The starting design is a 70-residue minibinder that lays one edge of its β-sheet along a strand of its target, a cytotoxic translational repressor from a toxin-antitoxin system in Nostocales.

Target: MSYQVQVLSTAVQQIERLNSQVQQQVMKKLEDLASNPIPEGARNLAVGENLYLVVINEYRIVYHIQEQDLLITVTKVAHSQDY

Starting design: DNRTYFKRPEDGYKYRVVGNVLWIYPLDENGEVILAILIFPSEKGLKTQEEIEKFLEENIDEILKEILAA

Here is the predicted structure of the unmutated complex.
């Protein structure tokens, strides 16, 4: 059973500014999250808020998990130096 | 490749494909993106523009109804 992935409009804009190769890496990571929302290396950013961070090379993806709805919401995608 | 595909705002959404992932963008009354919904290729196997547009034709009303419901 996989999670539905949605991306907030601000994070959409952040992804759209990335070059195509990075966008493909981000998409693969999001597909993996849909199947495994808390993979090895995911960081819980806020206790009790279900807010997590995963890393892809120089980029960070911040997302929220709603387990009851099987829903992941991507809130931020940014270069490590801009995080 | 990472071509962007758009529909007219009167259809209530636009879409594009990134790395075989279909991005659906529901639009508000001003034509602004509310959010993106991702459809992954492992679930649907959508490889051509024709397959993507057929999938959207068959499913978009249900998808938008679920996302835009209050």

The binder's Ala36 and Leu38 pair backbone to backbone with target Val7 and Val5. Its Val21, Trp23 and Phe40 cover a mostly nonpolar patch that includes target Val12, Met27 and Leu30, while its Arg16 and Tyr25 bond with target Glu16. However plausible they look, all the structures and binding effects here are computed, not measured.

The first variant combines p.Trp23Met, p.Leu35Met and p.Ala69Ser. Trp23 rests on target Val12, Ile15 and Met27, Leu35 grazes the stretch from Gln6 to Ser9, and Ala69 has no steady contact. Together the mutations are predicted to favor binding, and this becomes the working design. Met23 keeps only target Met27, Met35 settles on Gln6, and Ser69 stays clear. The closer fit at 35 may help, though no one mutation can take the credit.

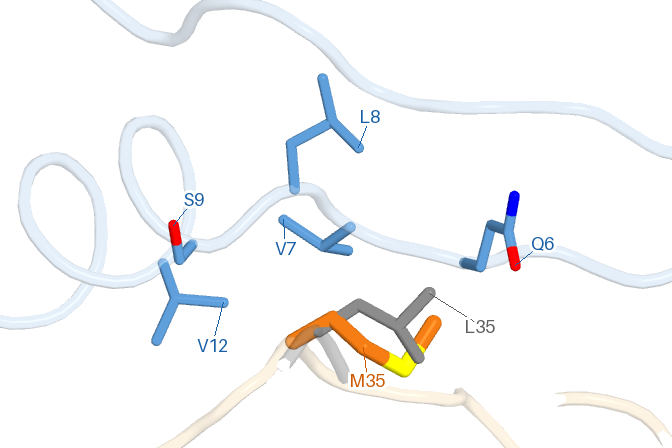
The p.Leu35Met site beside target Gln6 to Ser9 and Val12, with the old side chain gray, the new one orange and target residues blue. These views use one predicted model apiece and draw its polar contacts as dashes; some don't hold up in repeat predictions, and the text doesn't count them.

Next, p.Met35Gln replaces the methionine lying on target Gln6. Predicted affinity declines, so Met35 stays. Glutamine only brushes Gln6 and its neighbors. The two side chains are similar in length, which suggests that methionine's nonpolar character helps it settle here.

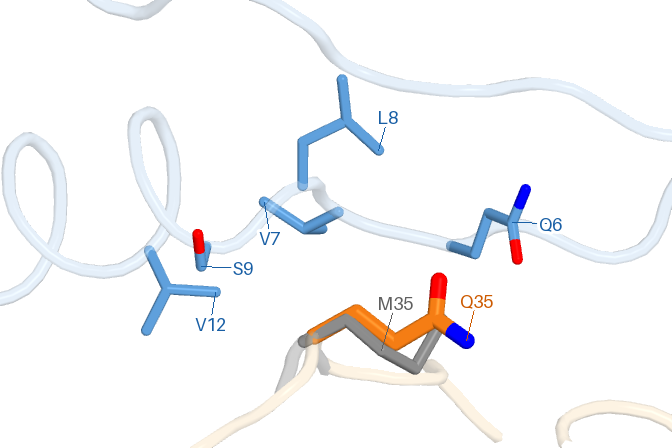
The p.Met35Gln site with target Gln6 to Ser9 and Val12.

The mutation p.Val18Ile enlarges a side chain that sits against Gln23, Gln24 and Met27 on a target helix. Introduced into the working design, it produces no net change in modelled binding and is not kept. Isoleucine touches the same residues, so its extra carbon seems to add little.

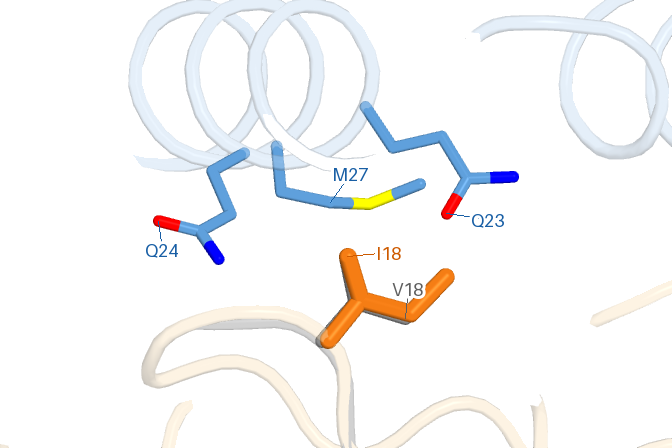
The p.Val18Ile site with target Gln23, Gln24 and Met27.

Another variant pairs p.Ser42Lys with p.Ala70Gln. Ser42 hydrogen-bonds to target Glu31, while Ala70, at the binder's tail, has no lasting contact. The pair favors binding in the prediction, and both are carried forward. Lys42 only skims Glu31, and Gln70 comes lightly against target Gln6 and Leu71. Charge attraction or the tail's added reach could contribute, but neither is isolated.

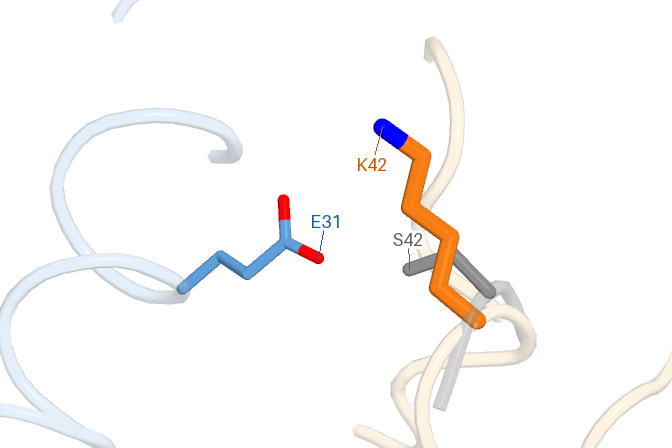
The p.Ser42Lys site with target Glu31.

With p.Glu66Gln, the binder's helix loses a charge that lies just within reach of target Gln4. Computed affinity holds steady, and Glu66 remains. Glutamine makes no steady contact, so that faint touch probably matters little.

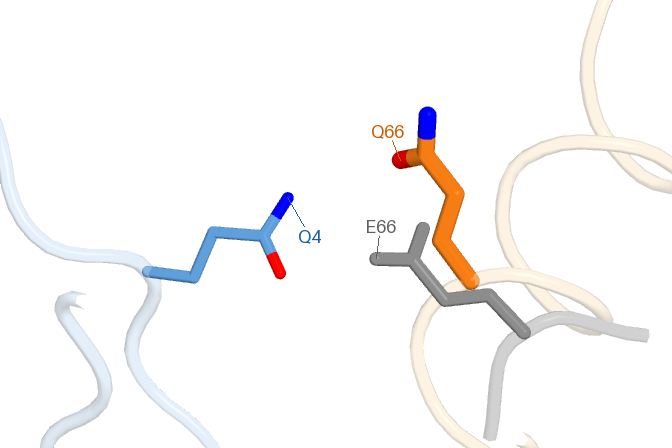
The p.Glu66Gln site with target Gln4.

The mutation p.Pro41Leu alters a loop residue with no stable hold on the target. It produces a predicted gain in binding and joins the working design. Leucine makes no stable contact either, so the contacts don't explain the gain. Removing proline's rigid ring may let the loop beside binder Phe40 sit more comfortably.

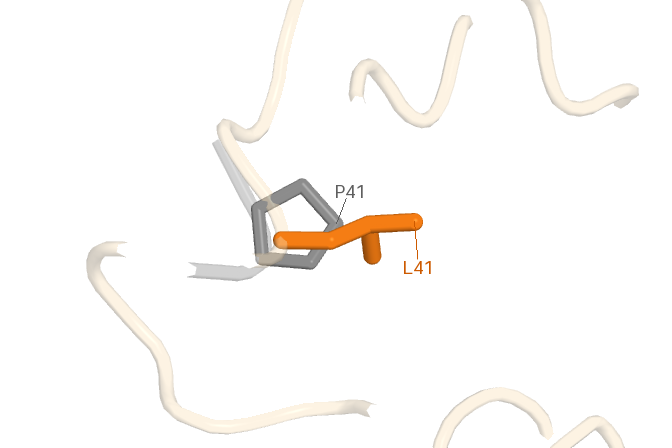
The p.Pro41Leu site, with no target residue close enough to draw.

Then p.Asp11Gln, p.Ile37Val, p.Asp61Glu and p.Ile67Ala arrive together. Of the old residues, only Ile37 reaches the target, grazing Gln4 and Val5. The set is expected to favor binding, and all four are kept. Val37 brushes target Val5, Ala67 brushes Gln6, and Gln11 and Glu61 stay out of contact. Elsewhere, binder Asp1 gains a hydrogen bond to target Ser20, while binder Arg3 stops packing on Glu16. Smaller side chains might ease the fit near the paired strands, but the cause is unresolved.

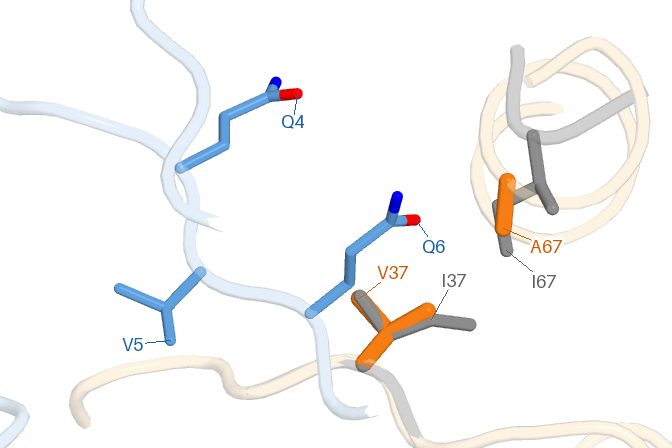
The p.Ile37Val and p.Ile67Ala sites with target Gln4, Val5 and Gln6.

Now p.Val18Ile returns in this updated setting, where valine still meets target Gln23, Gln24 and Met27. Predicted affinity holds steady, and Val18 is retained. Isoleucine keeps those partners, and binder Tyr25 now packs on target Glu16. Either branched side chain appears to suit position 18.

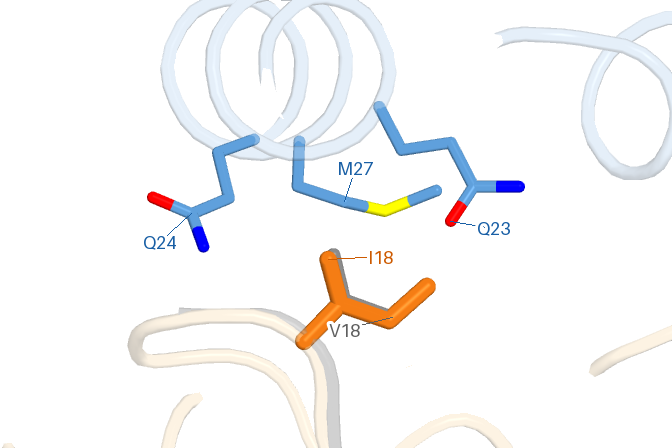
The repeated p.Val18Ile mutation with target Gln23, Gln24 and Met27.

The mutations p.Lys7Tyr and p.Leu64Lys change a strand residue and a helix residue, neither in steady contact with the target. They produce no net change in computed binding and are left behind. Binder Tyr25 again packs on target Glu16, but both new side chains stay off the interface, which likely accounts for the flat result.

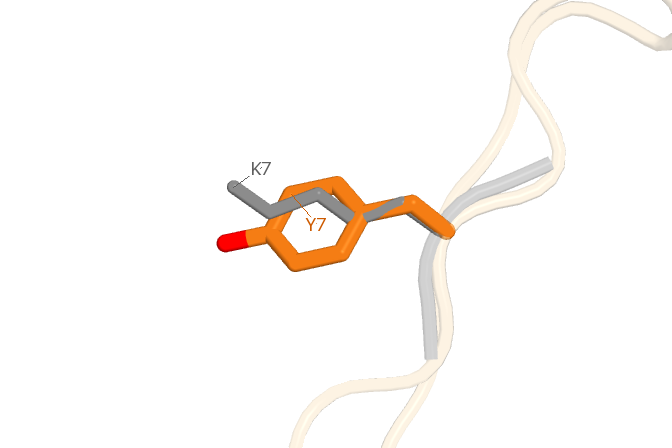
The p.Lys7Tyr site, with no target residue near enough to show.

The next variant brings together p.Leu38Phe, p.Glu66Leu and p.Ala67Ser. Leu38 pairs with the backbone of target Val5 and nestles among Val5, Val7 and Leu30, while Glu66 and Ala67 graze Gln4 and Gln6, respectively. The combination is predicted to disfavor binding and is dropped.

Phe38 keeps the backbone bond but trades packing on target Val5 for Val12 and Met27. Leu66 packs on target Gln4, Asp69 and Leu71, and Ser67 bonds to Gln4 and Gln6. Yet the binder's Asp1 and Arg3 lose hydrogen bonds to target Ser20 and Glu16, and its Glu43 approaches the like-charged Glu31. Added bulk may shift the binder, buying local contacts at the expense of distant ones.

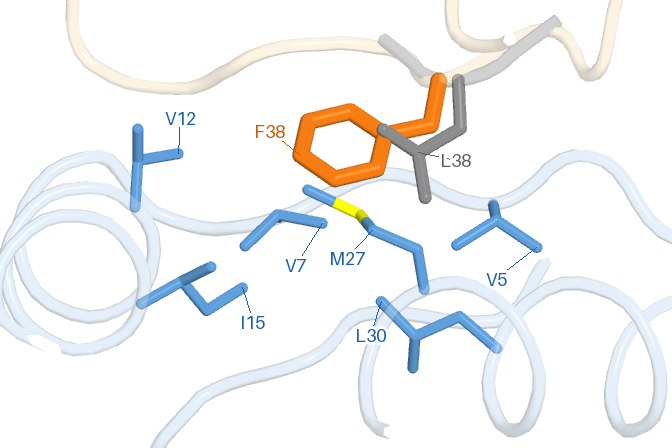
The p.Leu38Phe site with target Val5, Val7, Val12, Ile15, Met27 and Leu30.

With p.Lys42Thr, the binder gives up a lysine that by now has no steady target contact. Modelled affinity is essentially unchanged, and Lys42 stays. Threonine merely skims target Glu31, suggesting that a positive charge is not essential here.

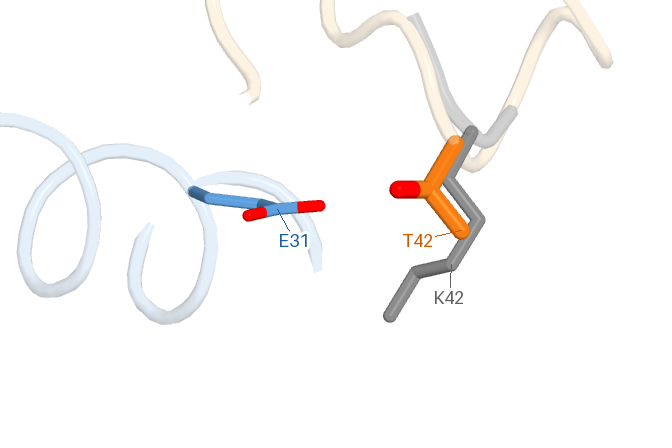
The p.Lys42Thr site with target Glu31.

Next door, p.Glu43Met replaces a glutamate hydrogen-bonded to target Ser2. It produces no net change in predicted binding and is not adopted. Methionine lightly touches target Ser2, Glu31, Ala34 and Ser35, and binder Asp1 loses a bond to Ser20. The bond to Ser2 looks dispensable, perhaps because water competes for it at the rim of the site.

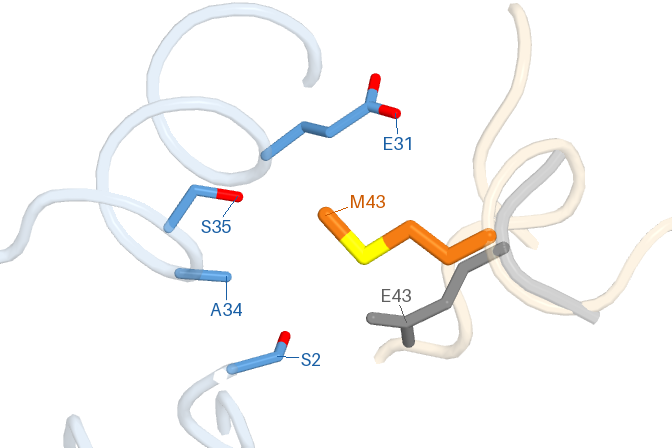
The p.Glu43Met site with target Ser2, Glu31, Ala34 and Ser35.

Another variant carries p.Asp1His, p.Arg3Tyr, p.Arg16Asn and p.Glu66Pro. Asp1 packs on target Asn19 and bonds to Ser20. Both arginines form salt bridges with target Glu16, with Arg3 also bonding to the backbone of Glu16 and Leu18, and Arg16 to Gln23. Glu66 grazes target Gln4. In the prediction these mutations strongly disfavor binding, and none is kept.

His1 moves onto target Glu16, and Tyr3 keeps the backbone bonds and adds one to Gln23. But Asn16 loses contact, both salt bridges vanish, and binder Tyr25 no longer bonds to Glu16. Stripping that acid of its partners is a likely cause, although Pro66, still grazing Gln4, could also strain the binder's helix.

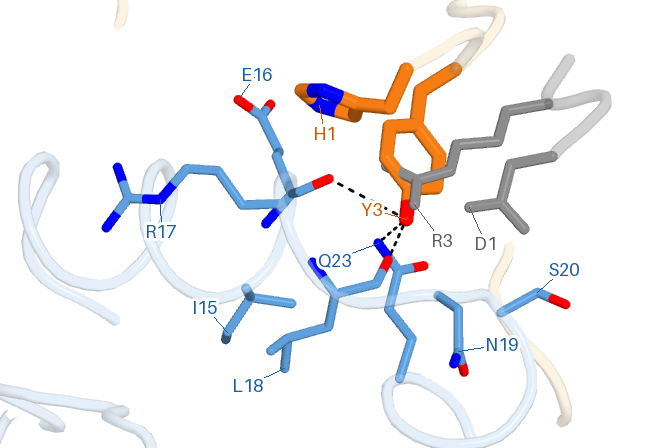
The p.Arg3Tyr and p.Asp1His sites with target Ile15 to Ser20 and Gln23.

The mutations p.Tyr25Ile, p.Ile34Tyr and p.Met35Ile are tried as a group. Tyr25 packs on target Val12 and bonds to Glu16, Ile34 brushes Ser9, and Met35 lies on Gln6. Expected affinity declines, and the working design stands. Tyr34 gains backbone bonding with target Ser9 and Ile35 packs on Gln6 and Leu8, but Ile25, shorter and lacking a hydroxyl, hardly reaches its partners. Binder Arg3 also loses its salt bridge, and Asp1 its bonds to Ser20. A looser grip around target Glu16 plausibly outweighs the additions.

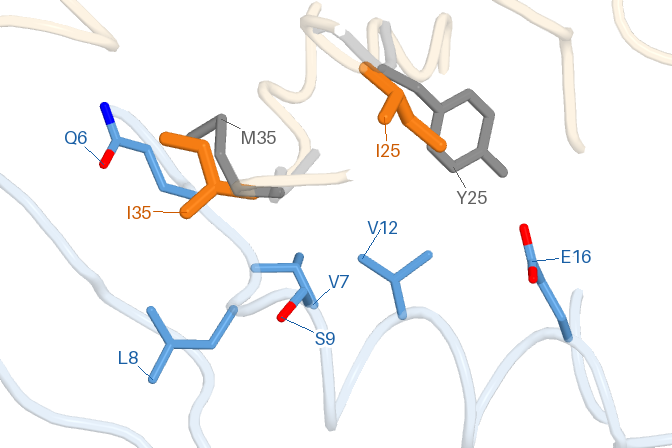
The p.Met35Ile and p.Tyr25Ile sites with target Gln6 to Ser9, Val12 and Glu16.

The mutation p.Asn20Glu changes a loop residue that just reaches target Glu31. It produces no net change in modelled binding, so Asn20 remains. Glutamate has no steady contact, and presumably stays far enough from Glu31 to avoid much repulsion.

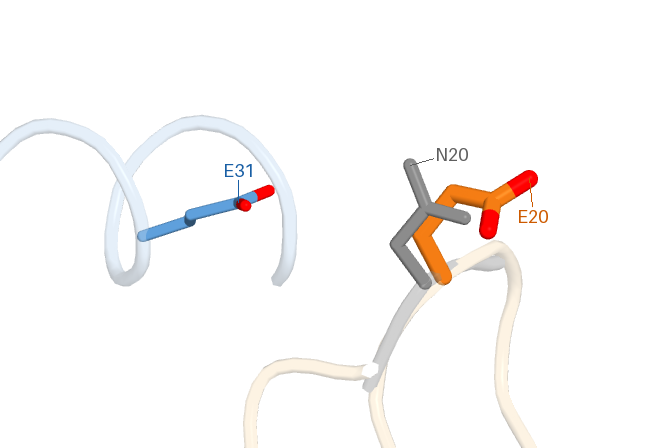
The p.Asn20Glu site with target Glu31.

A further variant combines p.Lys7Phe, p.Arg16Phe and p.Val21Arg. Lys7 is off the interface, Arg16 holds target Glu16 and Gln23, and Val21 rests on Met27. These mutations are predicted to strongly disfavor binding and are discarded. Neither phenylalanine finds a steady contact, while Arg21 still packs on Met27. Binder Arg3 and Glu43 gain bonds to target Gln23 and Ser35, but Asp1 lets go of Ser20, and Arg3 of the Glu16 backbone. Losing Arg16 is again a suspect, though a charge beside the nonpolar Met27 may also cost something.

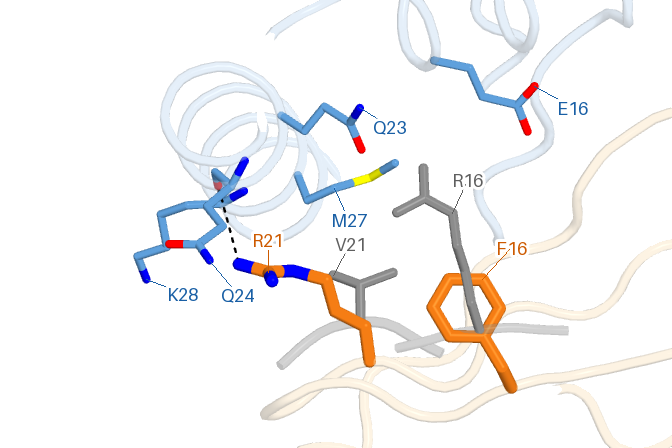
The p.Val21Arg and p.Arg16Phe sites with target Glu16, Gln23, Gln24, Met27 and Lys28.

The best design overall is the working design, carrying p.Asp11Gln, p.Trp23Met, p.Leu35Met, p.Ile37Val, p.Pro41Leu, p.Ser42Lys, p.Asp61Glu, p.Ile67Ala, p.Ala69Ser and p.Ala70Gln. It is predicted to bind far better than the start, with a confidently modelled interface.

Final design: DNRTYFKRPEQGYKYRVVGNVLMIYPLDENGEVIMAVLIFLKEKGLKTQEEIEKFLEENIEEILKEALSQ

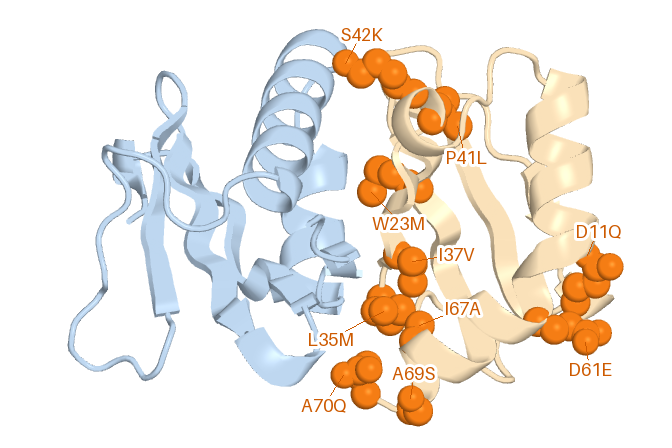
The final complex, with the target pale blue, the binder pale orange and side chains that differ from the start as orange spheres.

For this target, the predictions favor a binder strand that pairs with Val5 and Val7 through positions 36 and 38, backed by nonpolar side chains. Binder Leu38 and Phe40 cover target Val5 and Leu30, while Val21, Met23 and either valine or isoleucine at 18 meet Met27. At binder position 35, methionine suits target Gln6 better than glutamine does. In the loop, leucine is preferred to proline at 41, while positions 20, 42 and 43 tolerate the substitutions tried.

The predictions also favor surrounding target Glu16 with positive charges and hydrogen-bond donors, here binder Arg3, Arg16, Tyr5 and Tyr25, with Asp1 holding nearby Ser20. They caution against replacing binder Arg16 or Tyr25 and against enlarging Leu38, though each was changed only alongside other residues. Above all, they argue against adding contacts elsewhere at the cost of the polar network around target Glu16.